The target is a sigma24 family protein (a specialized RNA polymerase sigma subunit) from Paenibacillus, possibly just one domain of it: MNGVADRTIELLRPVEVLCYQVAYYLLGNAADAAAASEEALLAMYRKPCLKSLTEEELHRLAKDTAIRCSLSRAKAIKIEQDQSSLQRL

The starting design is a 65-residue minibinder: MDKKVYEALKRFVEKNSENADLYKEVLEYAYETGATKEEAIQLLMFVAEDIGEGAKEYLESYANQ

Co-folded model of the target and the binder:
């Protein structure tokens, strides 16, 4: 009767704030931070080995994933701004 | 920040972190957005857990050329 499953979502709950804080620090606004941190949590959820990680390893993975998603989003925003400027003139 | 500072911080990250490629991207972002030396060091201390708070003086030494 140990069938109450470990839930990947519950593993990710403690690092949800960390992902948001990292994204907010890099992107500077709530909407972009929410989007980037959500992308990071989804990327982690898909990883098959998540349950075998220690708390320290999970914390590092969450931080690194949030950084990657934030930088990717920041680059996409800059490209959109450049394209918008070119289209207006 | 000065380009020599930027390059020095990248060398520090390369020598001292297992995740150097990611942290070099963070430094590039800081450089392109016009961060000061002090801002870049604080950002690294925030994002790079394996460098740690105790490395602040060492980072400042690298950033000094």

The site is helical. The target offers a mostly hydrophobic patch (Val22, Tyr25, Leu26, Ile67, Leu71, Ala74) alongside charged residues (Arg60, Lys63, Asp64, Arg68, Lys75), and the binder meets it with helices 2 and 3 and nearby loops. All structures and binding outcomes here are predictions, with no experiments behind them. Each step mutates the parent, meaning the best design so far.

## Step 1: glutamate 49 to histidine

Binder Glu49 sits in a loop, lying against target Lys63 and forming a salt bridge with it. With histidine, the modelled complex seems about as tightly bound, so the parent stays. His49 rests on target Arg60 and hydrogen-bonds to Asp64, which may offset the lost bridge.

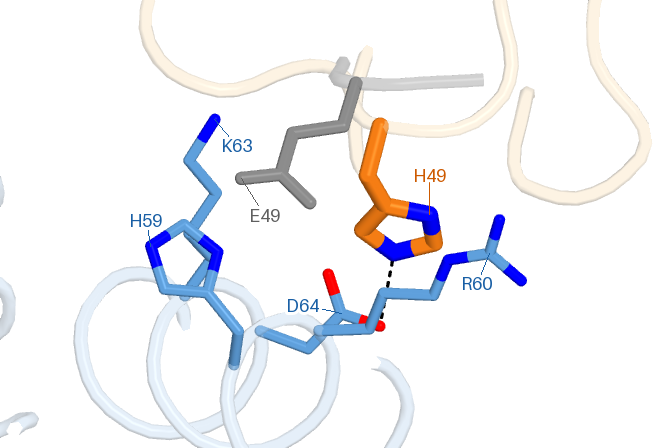
Glutamate 49 (gray) to histidine (orange), with target His59, Arg60, Lys63 and Asp64 in blue. In every panel, a dashed line is a polar contact in that particular model; the discussion ignores those that don't recur across predictions.

## Step 2: tyrosine 23 to phenylalanine, valine 26 to isoleucine

On binder helix 2, Tyr23 grazes target Asp64 and Ile67, while Val26 grazes Ile67 and Leu71. The model says this pair greatly weakens the interface. No reliable pose emerges, so the blame could lie with the missing hydroxyl, the added bulk or both.

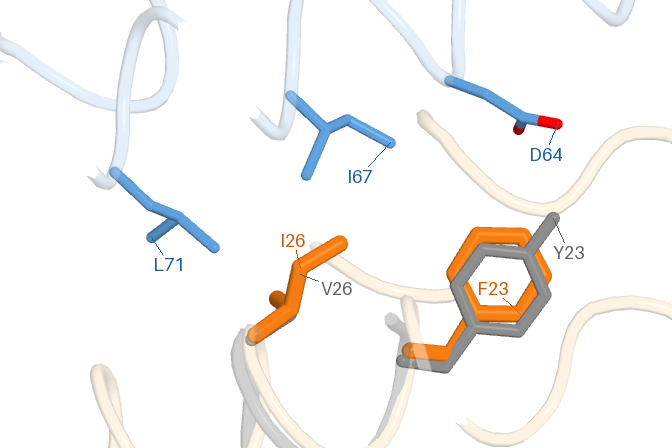
Tyrosine 23 to phenylalanine and valine 26 to isoleucine, near target Asp64, Ile67 and Leu71.

## Step 3: leucine 22 to phenylalanine

Leu22, on binder helix 2, nestles against target Asp64, Ile67 and Arg68. Next to the parent, the phenylalanine variant is predicted to bind far worse. It cannot be placed with confidence, perhaps because the ring is too large for this spot.

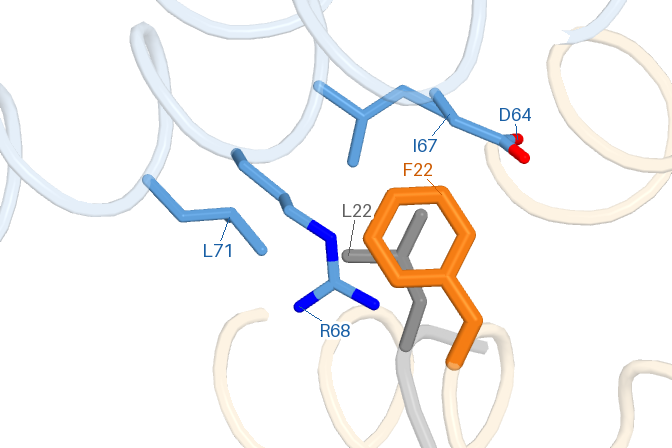
Leucine 22 to phenylalanine, with target Asp64, Ile67, Arg68 and Leu71.

## Step 4: glutamate 49 to aspartate

The binder's Glu49 is still paired with target Lys63. Basically, shortening it to aspartate pushes predicted binding upward, and this becomes the parent. Asp49 keeps both the packing and the salt bridge, so the contacts don't explain the gain. A shorter side chain may simply be easier to hold in place.

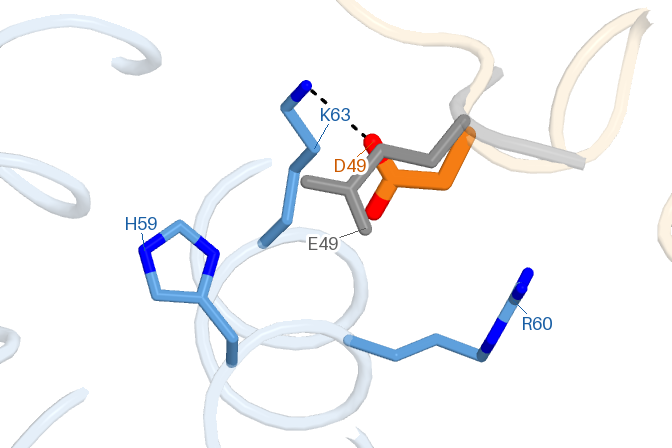
Glutamate 49 to aspartate, beside target His59, Arg60 and Lys63.

## Step 5: tyrosine 29 to valine

Tyr29, on binder helix 2, covers target Leu26, Leu71 and Ala74 and hydrogen-bonds to the Leu26 backbone. Valine here produces looser predicted binding than the parent. It reaches only Leu71. Binder Glu25 gains a salt bridge to target Lys75 and binder Val26 settles on Leu71, but these apparently cannot replace the ring and its hydroxyl.

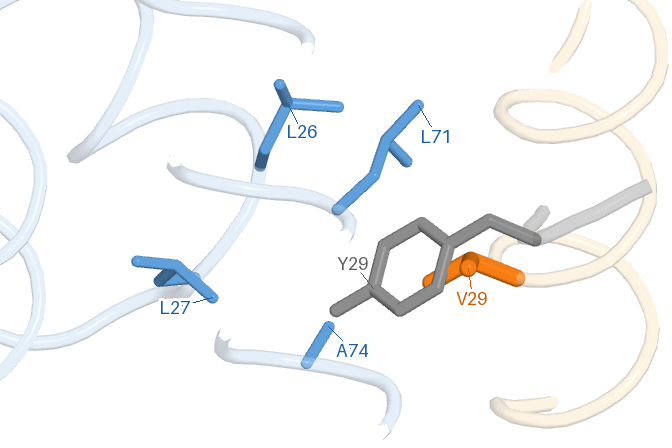
Tyrosine 29 to valine, with target Leu26, Leu27, Leu71 and Ala74.

## Step 6: leucine 22 to isoleucine

Let's talk about isoleucine in place of binder Leu22, which contacts target Asp64, Ile67 and Arg68. It hurts predicted binding. The partners are unchanged, so the cause is unclear, though branching next to the backbone may suit the helix or the fit less well.

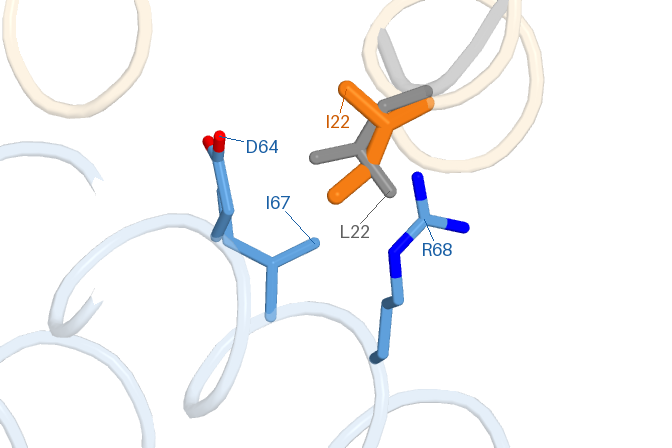
Leucine 22 to isoleucine, against target Asp64, Ile67 and Arg68.

## Step 7: aspartate 50 to leucine

Asp50, in a binder loop, only brushes target Arg60. With leucine, the modelled complex seems far more loosely bound. No dependable pose is found. The aspartate may be supporting the loop's shape or offering useful negative charge near the arginine.

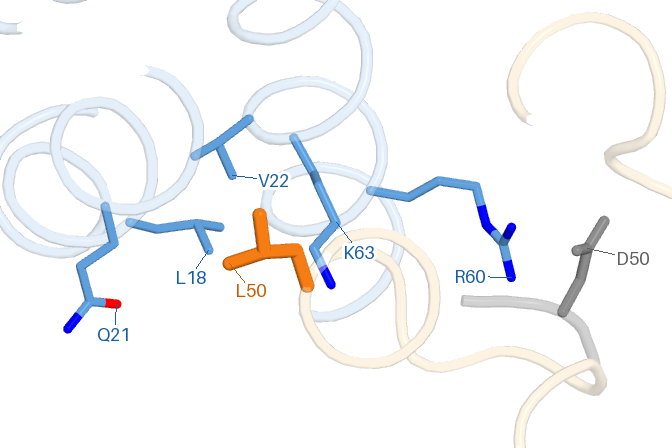
Aspartate 50 to leucine, overlaid on the parent's pose, near target Val22, Arg60 and Lys63.

## Step 8: phenylalanine 46 to histidine

Phe46, on binder helix 3, lies against target Gln21, Val22 and Tyr25, with a backbone hydrogen bond to Lys63. The model says histidine leaves the interface about as strong, and the parent stays. His46 retains only the Tyr25 contact and the backbone bond, suggesting that a smaller ring can do the essential work.

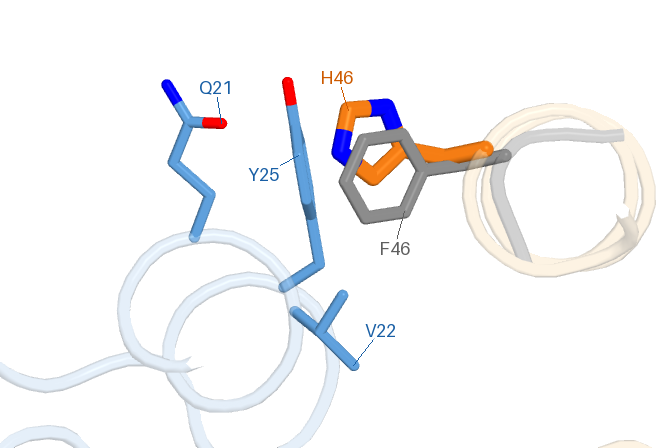
Phenylalanine 46 to histidine, with target Gln21, Val22 and Tyr25.

## Step 9: leucine 22 to tyrosine

This mutation puts a phenol ring where binder Leu22 meets target Asp64, Ile67 and Arg68. Next to the parent, the variant is expected to bind far worse. As with phenylalanine, its placement is uncertain, which fits a space too tight for aromatics.

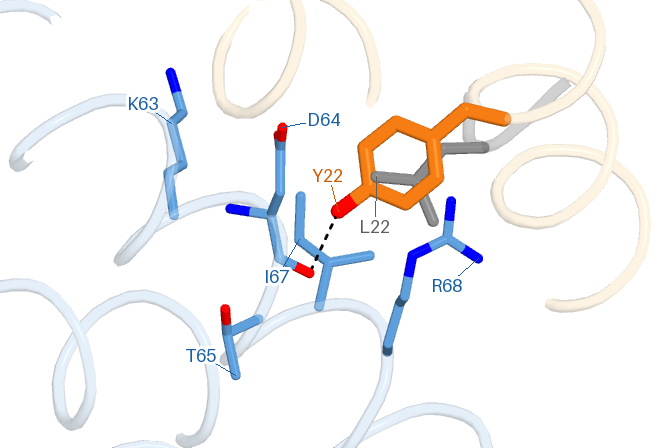
Leucine 22 to tyrosine, near target Lys63, Asp64, Ile67 and Arg68.

## Step 10: valine 26 to proline, valine 47 to methionine

Binder Val26 lightly touches target Leu26, Ile67 and Leu71, and Val47 on binder helix 3 rests on Ile67. Together, these mutations push predicted binding sharply downward. There is no trustworthy pose to inspect. Proline probably disrupts helix 2, but its effect cannot be separated from the methionine's.

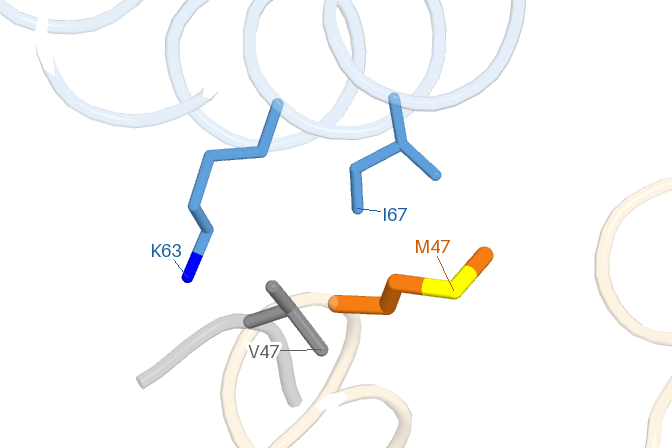
Valine 47 to methionine, with target Lys63 and Ile67.

## Step 11: aspartate 50 to threonine

Binder Asp50, at the fringe of target Arg60, becomes a small, neutral, polar residue. This produces much looser predicted binding than the parent, with no convincing pose. Since leucine also fares badly, aspartate's charge or its backbone preferences seem to matter more than polarity alone.

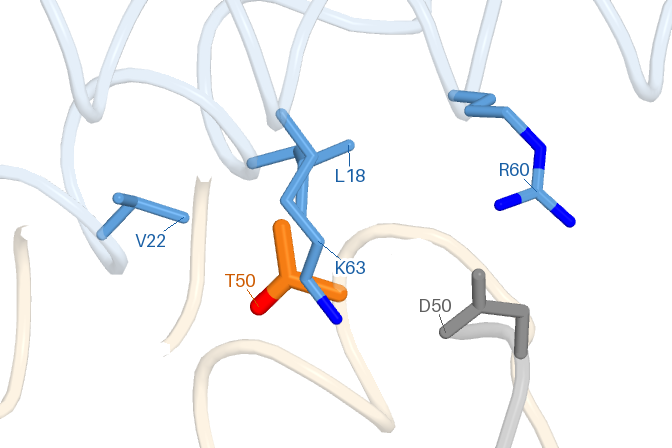
Aspartate 50 to threonine, overlaid on the parent's pose, near target Val22, Arg60 and Lys63.

## Step 12: glutamate 39 to arginine, valine 47 to leucine

Let's talk about two mutations on binder helix 3, where Glu39 has no steady target contact and Val47 rests on target Ile67. They help predicted binding, and both enter the parent.

Arg39 hydrogen-bonds to the backbone of target Tyr25, and Leu47 spans target Val22, Leu26 and Ile67, although binder Leu43 loses its hold on Leu26. Leucine plausibly fills the hydrophobic patch better while arginine anchors its edge, but neither mutation is tested alone.

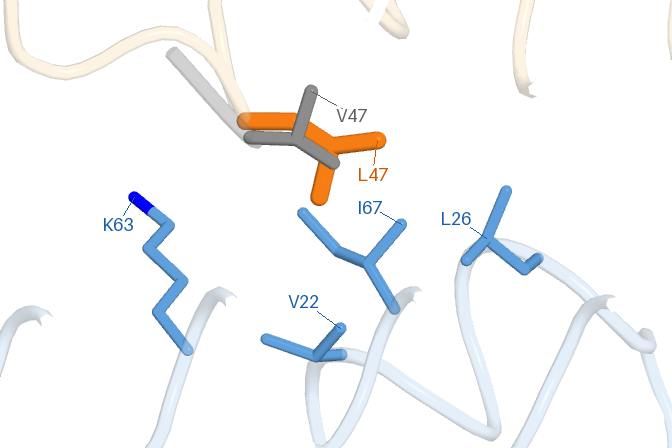
Valine 47 to leucine, among target Val22, Leu26, Lys63 and Ile67.

## Step 13: glutamate 25 to isoleucine

Glu25, on binder helix 2, makes marginal contact with target Leu71 and Lys75. With isoleucine, the computed complex seems much more loosely bound. Ile25 does sit on Leu71, but binder Tyr29 no longer packs against target Leu26. That shift, and the loss of negative charge near Lys75, may outweigh the new contact.

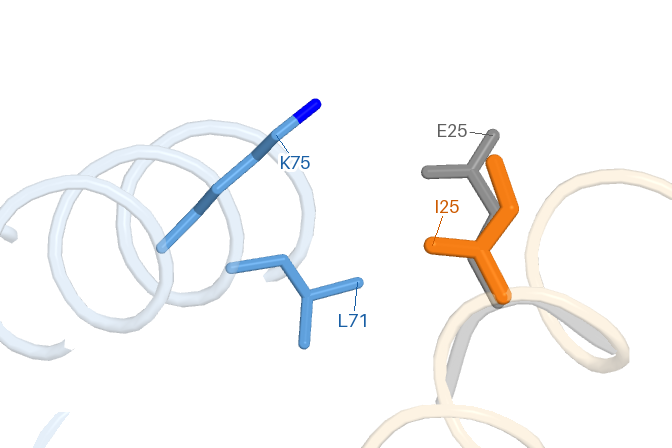
Glutamate 25 to isoleucine, beside target Leu71 and Lys75.

## Step 14: leucine 22 to isoleucine, arginine 39 to lysine

Binder Leu22 lies against target Asp64, Ile67 and Arg68, and binder Arg39 bonds to the target's Tyr25 backbone. The model says these mutations weaken the interface. Ile22 keeps the same partners, while Lys39 loses the hydrogen bond and only skims Tyr25. Isoleucine is already unfavorable alone in step 6, so lysine's share is uncertain.

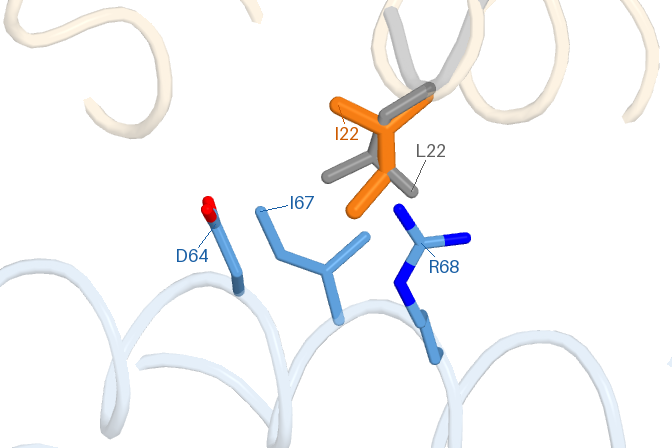
Leucine 22 to isoleucine, with target Asp64, Ile67 and Arg68.

## Step 15: asparagine 19 to lysine

Asn19, in a binder loop, hydrogen-bonds to target Asp64. Basically, lysine pushes predicted binding upward, and it is carried forward. Lys19 lies along Asp64 and forms a salt bridge with it, and binder Leu47 gains a backbone hydrogen bond to target Lys63.

Meanwhile, binder Asp49 loses its packing and bridge with Lys63 and ends up near the like-charged Asp64. The new interactions apparently more than pay for that.

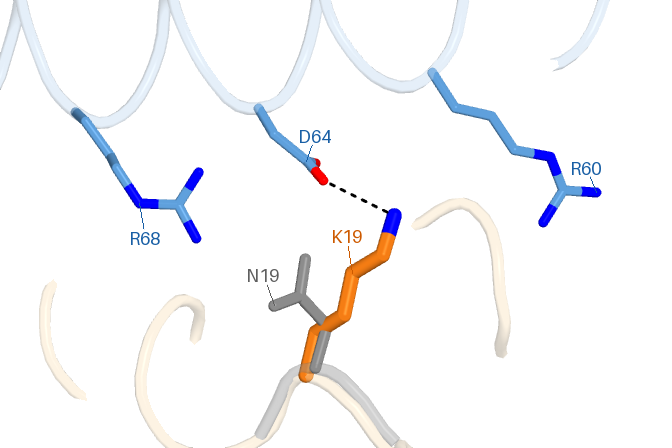
Asparagine 19 to lysine, near target Arg60, Asp64 and Arg68.

## Step 16: leucine 43 to isoleucine

Leu43, on binder helix 3, leans on target Tyr25. Compared with the parent, isoleucine produces looser predicted binding. Ile43 only grazes target Tyr25 and Leu26, probably because its branch sits too near the backbone to reach as well.

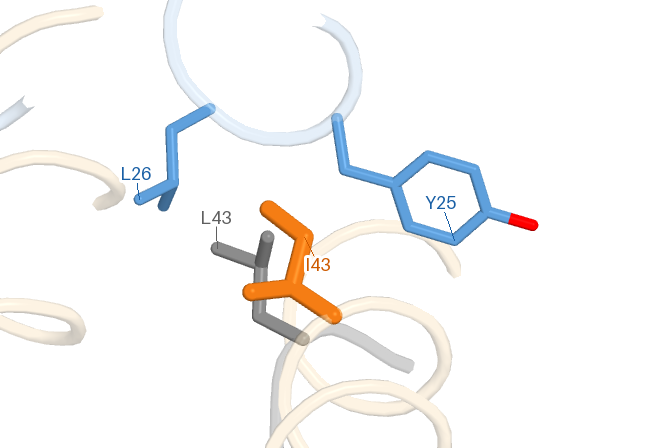
Leucine 43 to isoleucine, with target Tyr25 and Leu26.

## The resulting design and what the target wants

The best design combines asparagine 19 to lysine, glutamate 39 to arginine, valine 47 to leucine and glutamate 49 to aspartate. Its interface is confidently modelled, and it is predicted to bind far better than the start.

Its sequence is: MDKKVYEALKRFVEKNSEKADLYKEVLEYAYETGATKERAIQLLMFLADDIGEGAKEYLESYANQ

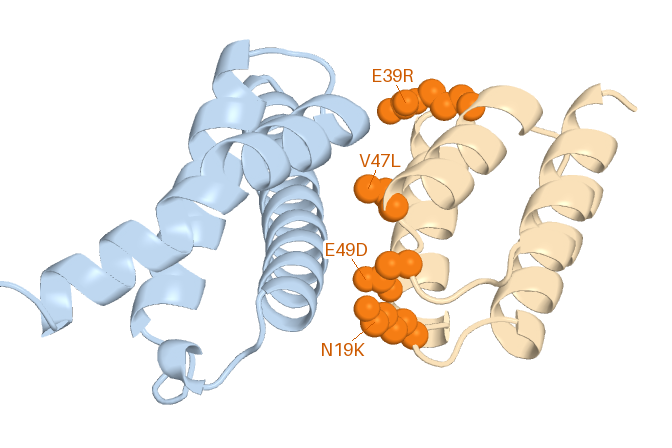
The whole final complex, with the target pale blue, the binder pale orange and side chains that differ from the start as orange spheres.

The predictions favor a hydrophobic center with closely matched shapes. On the binder, that means leucine at 22 against target Ile67, leucine at 43 against target Tyr25, and tyrosine at 29 reaching the backbone of target Leu26. Binder position 46 accepts either phenylalanine or histidine. Leucine at 47 and arginine at 39 are favored as a pair, adding hydrophobic coverage and a hydrogen bond to the target backbone.

Around that center, they favor lysine at binder position 19 facing target Asp64, and aspartate over glutamate at 49, though that comparison predates Lys19. Binder Glu25 and Asp50 are worth keeping despite their faint contacts. The predictions argue against aromatics at 22, isoleucine at 22, 25 or 43, valine at 29, and leucine or threonine at 50. Both double mutations involving binder Val26 also fare badly, so leaving it alone is the cautious choice.